Designing a nanobody against a bacterial Fe-S metabolism associated domain-containing protein

Target sequence: MTFDEKIKEYKEHIEVLKDIDKLEVYQWLIGLGKKLTDDSLSETKHTEDNRVSRCQFDLFVDKEDNKFKAWSNAMIAAGYAYILVDIFNSMTEEEFMNTTVEDFKKMKLDEMLTMNRQTGFYQMIEMMLNKS

Starting nanobody, numbered sequentially along the chain: QVQLQESGGGLVQAGGSLRLSCAVSGSTSGIIETGWYRQAPGKQREFVASILFNGYTDYRDSVKGRFTISRDNAKNTVYLQMNSLKPEDTAVYYCNAEVLSPVKGEPPPDYWGQGTQVTVSS

Predicted complex (target, then binder):
């Protein structure tokens, strides 16, 4: 699945769930967080350099075996971390070079998150863009 | 639209126990997550434990196995049972609730209590 297809699918899913029941978006995020554990960031990489420090919870992101991986001790943070890992791992090198944090803000993948969680979400994006 | 009142703090010897309470009032039907955070003087506020709308719980690693978060829906109260307390657990403990926004496009707000002091003596 391509980068553009993943963005479109995530945005549509968020909008559909918000129209049905606003809590369904959070139940969906929790389910995505469980998927993160299937291929999570190795504990040896849970370092301060890899910490999303503006996240209120423990959240780490790095590359392992040429793929982005993440880990969090909180269910909702693990959920949005899965979304970002999934999207970034779908990007070509050209897409990676041409995509900015501002482009991600225009995608509005964070509309269901509190302001505090949005801060961690965008810090994680900045960190991932800098690890190319 | 949500008010939070903490209680149950105090002075306790290392190895002791305390139970914090967070009474939640107001429009409680849209609460996504209720949790406990703590802040020691000169340090950043840090996550301790939370309980989600569906009953799932999350813990800071350093308190896992010692602290237990729970909820009594009949009393609209969230509890933090703190066992095997250590001097490094000394902090002001804050209750927090993240609540669905009724306004389309607006991010969910969060609400904070005033805090309750926990002091663990060696």
């Amino acid at each position: 699945m391509t980068f553009d297809e993943k963005i479109k699918e995530y945005k549509e899913h968020i909008e559909v769930l918000k129209d049905i029941d606003k809590l369904e978006v959070y139940q969906w995020l929790i389910g995505l967080g469980k998927k993160l554990t299937d291929d999570s960031l190795s504990e040896t990489k849970h370092t301060e350099d890899n910490r999303v420090s503006r996240c209120q919870f423990d959240l780490f992101v790095d590359k392992e075996d040429n793929k982005f991986k993440a880990w969090s001790n909180a269910m909702i943070a693990a959920g949005y971390a899965y979304i970002l890992v999934d999207i970034f791992n779908s990007m070509t090198e050209e897409e990676f070079m041409n995509t900015t944090v501002e482009d991600f803000k225009k995608m509005k993948l964070d509309e269901m998150l509190t302001m505090n969680r949005q801060t961690g979400f965008y810090q994680m994006i900045e960190m991932m863009l800098n690890k190319s | 639209q949500v008010q939070l009142q903490e209680s149950g703090g105090g002075l306790v010897q290392a190895g002791g126990s305390l139970r914090l309470s967070c009474a939640v009032s107001g429009s409680t039907s849209g609460i996504i997550e209720t949790g406990w955070y703590r802040q020691a003087p000169g340090k950043q506020r840090e996550f301790v434990a939370s309980i989600l709308f569906n009953g799932y719980t999350d813990y800071r690693d350093s308190v896992k196995g010692r602290f237990t978060i729970s909820r009594d829906n009949a009393k609209n109260t969230v509890y933090l049972q703190m066992n095997s307390l250590k001097p490094e657990d000394t902090a002001v403990y804050y209750c927090n609730a993240e609540v669905l926004s009724p306004v389309k496009g607006e991010p969910p707000p969060d609400y904070w209590g005033q805090g309750t002091q926990v002091t663990v003596s060696s």

The structures and binding effects here are all model predictions, so experiments might tell a different story.

1. The first mutant carries Y56D in the nanobody's CDR2, where the tyrosine rests against target I30, K34 and M75 and hydrogen-bonds to K34. The swap is predicted to be helpful, and this becomes the working design. The aspartate keeps only the M75 contact, so the contacts alone don't explain the gain, though a negative charge may suit the nearby lysine.

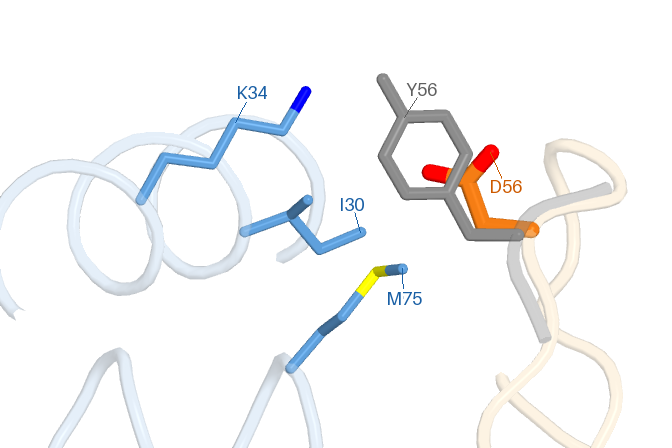
Y56D beside target I30, K34 and M75, with the old side chain in gray, the new one in orange and target residues in blue. Dashes in these pictures mark polar contacts in a single prediction; only those that persist from model to model count as bonds in the text.

2. In CDR3, D110E lengthens an acidic side chain that hydrogen-bonds to target N116. Predicted affinity increases, and the swap is kept. The glutamate lies against target T114 instead, while binder L100 and P107 gain contact with target Y26 and T114, respectively. The extra reach may help the whole loop settle.

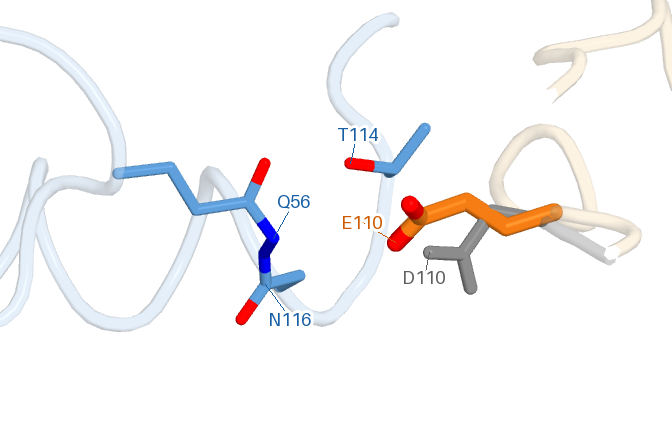
D110E with target Q56, T114 and N116.

3. P108L replaces a CDR3 proline nestled against target M112, L113 and T114. This is predicted to be very damaging, so the proline stays. Leucine keeps those partners and adds target Y26, but binder D58, L100 and P107 lose contact with target M75, Y26 and T114, respectively. A bulkier, more flexible residue probably unsettles the fit around it.

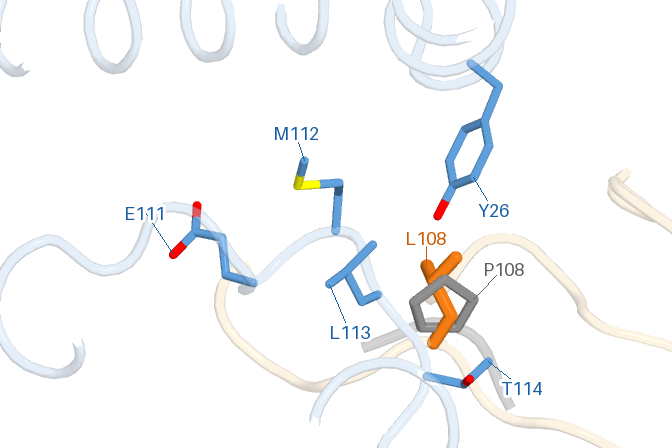
P108L with target Y26 and E111 through T114.

4. This mutant pairs L52I in CDR2 with E98D in CDR3. The leucine touches target I30 and I76, while the glutamate leans on target T114 and forms a salt bridge with R117. Predicted affinity decreases sharply, and both swaps are dropped. Isoleucine trades I76 for M75, and aspartate keeps the old contacts while adding hydrogen bonds to T114 and N116. However, the nanobody shifts, and its P107 leaves target T114 and M115. That displacement may outweigh the new bonds, though neither swap can be blamed individually.

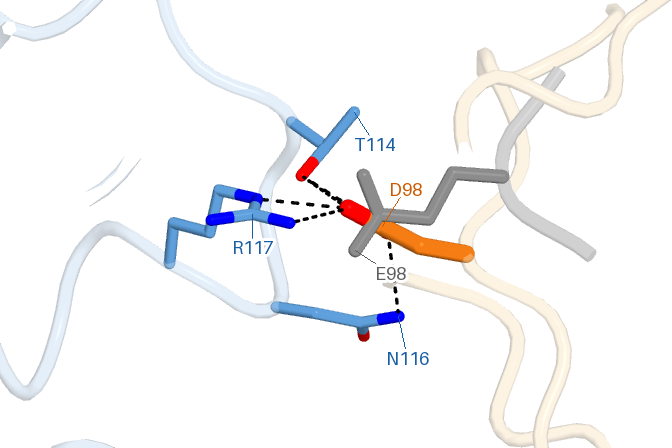
E98D with target T114, N116 and R117.

5. L52V, on its own, shortens the leucine that spans target I30 and I76. It is predicted to be very harmful, and the working design is unchanged. Valine reaches only I30, and new hydrogen bonds from binder E98 and E110 to target T114 don't compensate. This hydrophobic patch seems to need a side chain long enough to reach I76.

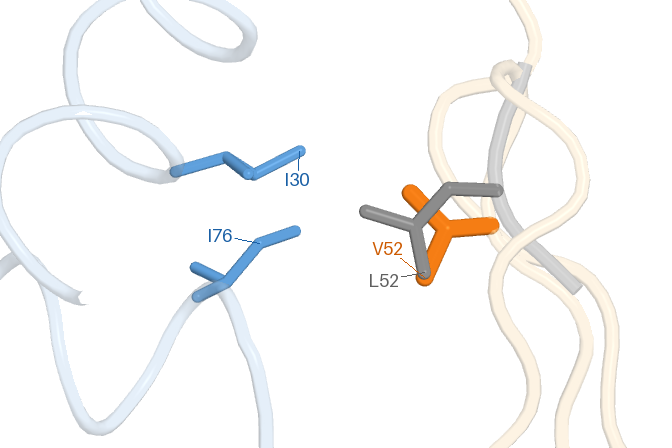
L52V with target I30 and I76.

6. Back in CDR3, P107A removes a proline that sits against target T114 and M115. Predicted affinity decreases, so the swap is discarded. Alanine holds on to T114 but loses M115. The ring likely supplies both nonpolar surface for the methionine and stiffness for the loop.

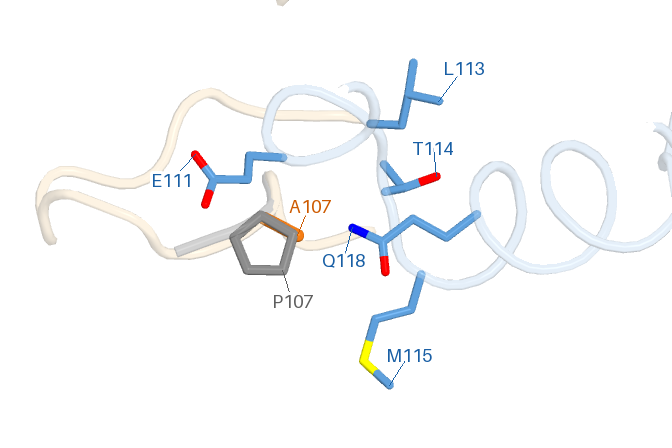
P107A with target E111, L113, T114, M115 and Q118.

7. T34I and L52W come together. The CDR1 threonine has no lasting contact with the target, and the CDR2 leucine touches target I30 and I76. The pair is predicted to be advantageous, and both enter the working design. Binder I34 still makes no regular contact, whereas W52 covers target I30, M75, I76 and R117. Fuller coverage of the patch is a plausible reason, but an indirect contribution from I34 can't be excluded.

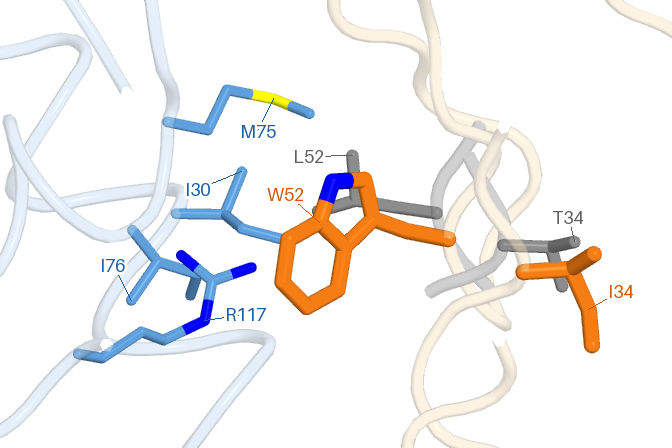
L52W and T34I, with target I30, M75, I76 and R117.

8. The next mutant combines T57V and L100V. The CDR2 threonine only grazes target M75, while the CDR3 leucine lies across target K22, L23 and Y26. Together they are predicted to be harmful, and neither is kept. V57 remains marginal, V100 retains only K22, and binder W52 loses target R117. Lost hydrophobic packing at position 100 looks the likelier cause, although the swaps aren't separated here.

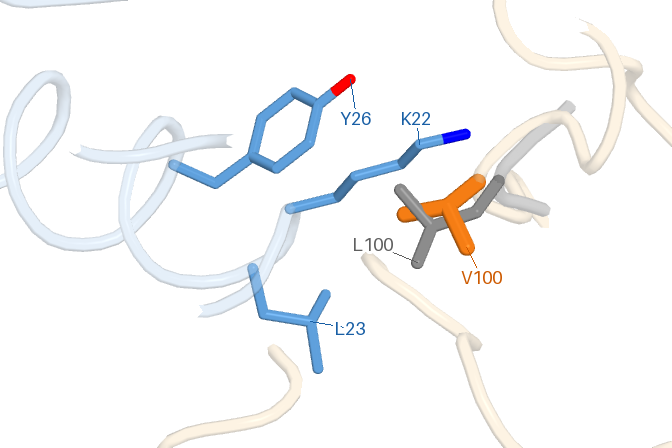
L100V with target K22, L23 and Y26.

9. S101N enlarges a CDR3 serine whose backbone hydrogen-bonds to target K22. The prediction is that this is severely damaging, so serine remains. The mutant has no reliable bound arrangement from which to read contacts. Asparagine could make the same backbone bond in principle, so it may instead crowd the site or alter the loop's shape.

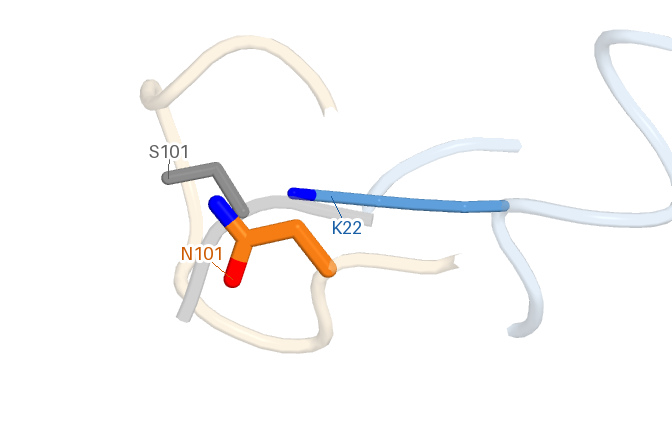
S101N with target K22.

10. T57I revisits the CDR2 threonine at the fringe of target M75. It is predicted to be tolerated, with essentially no change, and the working design keeps threonine. Isoleucine also just brushes M75, which suggests that the hydroxyl is dispensable and that extra hydrophobicity buys little.

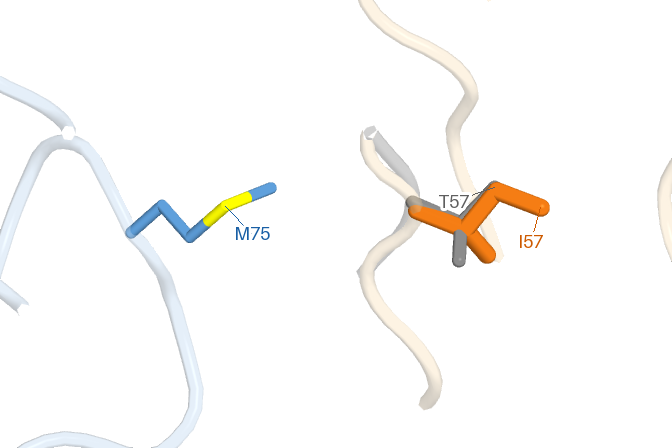
T57I with target M75.

11. Y59A removes a CDR2 ring that skims target N73, and L100N puts a polar amide in place of the leucine on target K22, L23 and Y26. Predicted affinity decreases steeply, and the mutant is set aside. No convincing complex emerges. Asparagine should suit that largely nonpolar surface poorly, but losing the tyrosine could also weaken the nanobody's own structure.

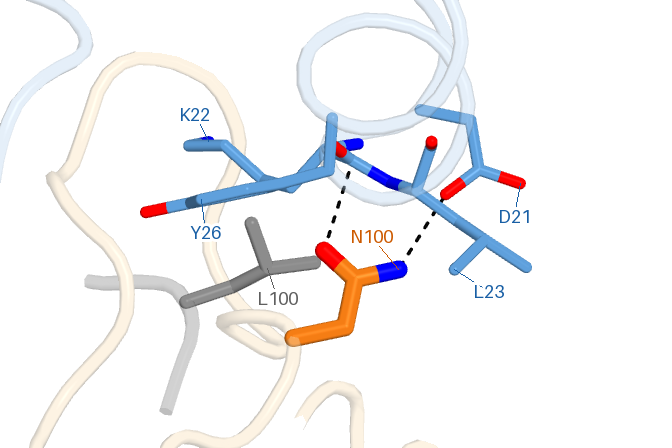
L100N with target D21, K22, L23 and Y26.

12. T57W and Y59H change two CDR2 residues that make only glancing contact, with target M75 and N73 respectively. The combination is predicted to be highly damaging and isn't carried forward. The nanobody's placement becomes uncertain. Either swap might disturb the shape of CDR2, though there are no contacts to show it.

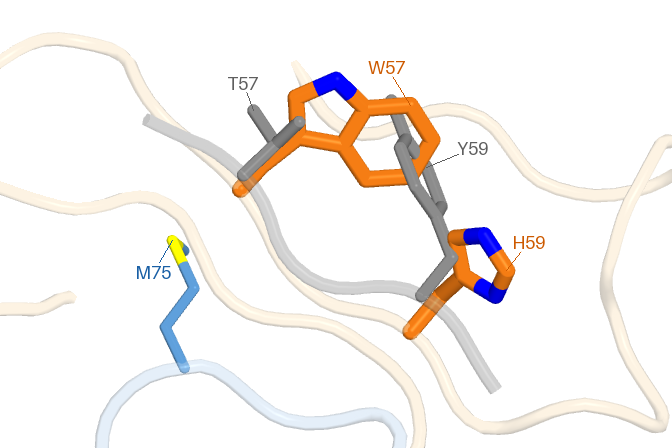
T57W and Y59H, with target M75.

13. T57G strips the side chain from the threonine bordering target M75. This is predicted to be very harmful, so threonine stays. Again there is no dependable binding geometry, and such a faint original contact can't account for that. Since isoleucine is tolerated, a beta-branched residue may brace the backbone here, whereas glycine loosens it.

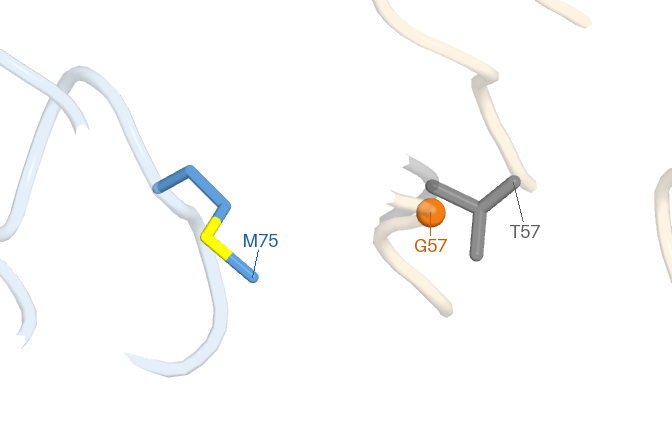
T57G with target M75.

14. W52Y exchanges one aromatic residue for another where CDR2 meets target I30, M75, I76 and R117. Predicted affinity increases, and tyrosine joins the working design. It gives up R117 but keeps the three hydrophobic partners and hydrogen-bonds to the backbone of M75 and I76. A ring that covers the patch while its hydroxyl satisfies the backbone probably explains the advantage.

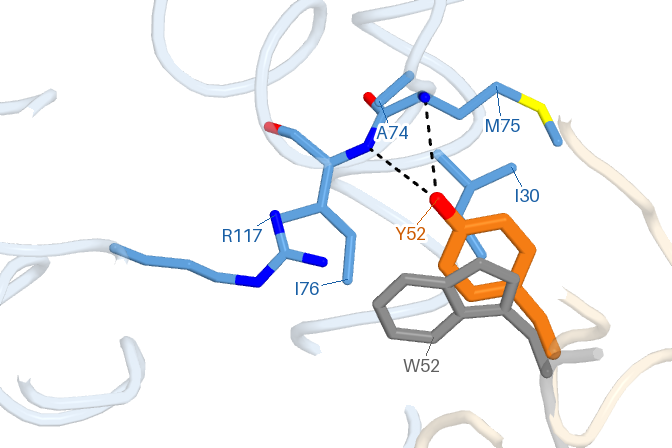
W52Y with target I30, A74, M75, I76 and R117.

15. In CDR1, I32R puts a positive charge in place of the isoleucine resting on target Y26. The swap is predicted to be severely harmful and is left out. No trustworthy complex is obtained. A long, charged side chain likely fits badly in this nonpolar spot, and target K22 nearby may repel it.

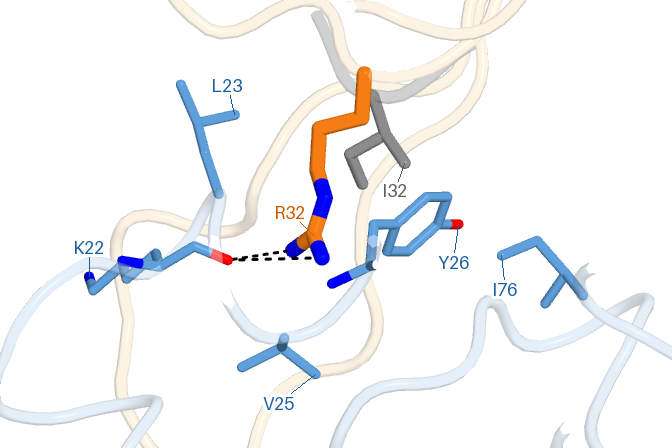
I32R with target K22, L23, V25, Y26 and I76.

The best design overall is mutant 14, which carries T34I, L52Y, Y56D and D110E and is predicted to bind far better than the starting nanobody. In its confidently modelled complex, binder D56 forms a salt bridge with target K34, and binder E110 both touches target T114 and hydrogen-bonds to N116.

Final sequence: QVQLQESGGGLVQAGGSLRLSCAVSGSTSGIIEIGWYRQAPGKQREFVASIYFNGDTDYRDSVKGRFTISRDNAKNTVYLQMNSLKPEDTAVYYCNAEVLSPVKGEPPPEYWGQGTQVTVSS

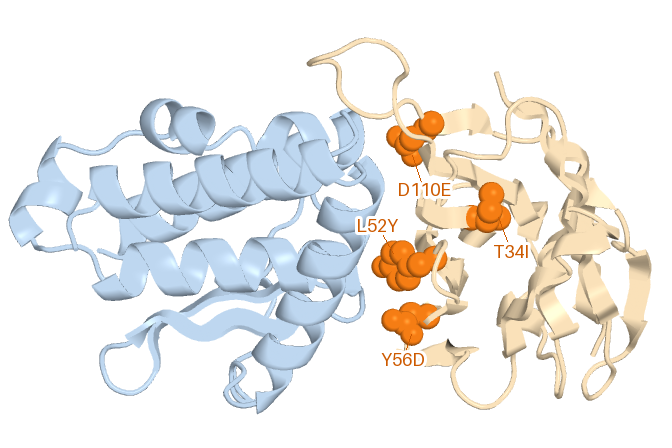
The whole final complex, with the target in pale blue, the nanobody in pale orange and the side chains that differ from the start as orange spheres.

For this target, the predictions favor hydrophobic cover over two neighboring areas. Target I30, M75 and I76 are best served by tyrosine at binder position 52, which adds backbone hydrogen bonds to its packing. The helix bearing target L23 and Y26 is covered by binder I32, F53 and L100, with a small serine at 101 beside target K22. Binder prolines 107 and 108 are preferred against target M112 through M115.

Around that core, the models favor aspartate at binder 56 near target K34 and glutamate at 110 near target T114 and N116. Binder E33 and E98 pair with target R117, while binder F47, N54 and D58 meet target F57, Q27 and M75, though none of these was tested alone. Position 57 accepts threonine or isoleucine.

The predictions argue against valine at binder 52, arginine at 32, glycine at 57, asparagine at 101, leucine at 108 and alanine at 107. Shortening L100, making it polar or replacing Y59 also looks risky, although those swaps appeared only in pairs.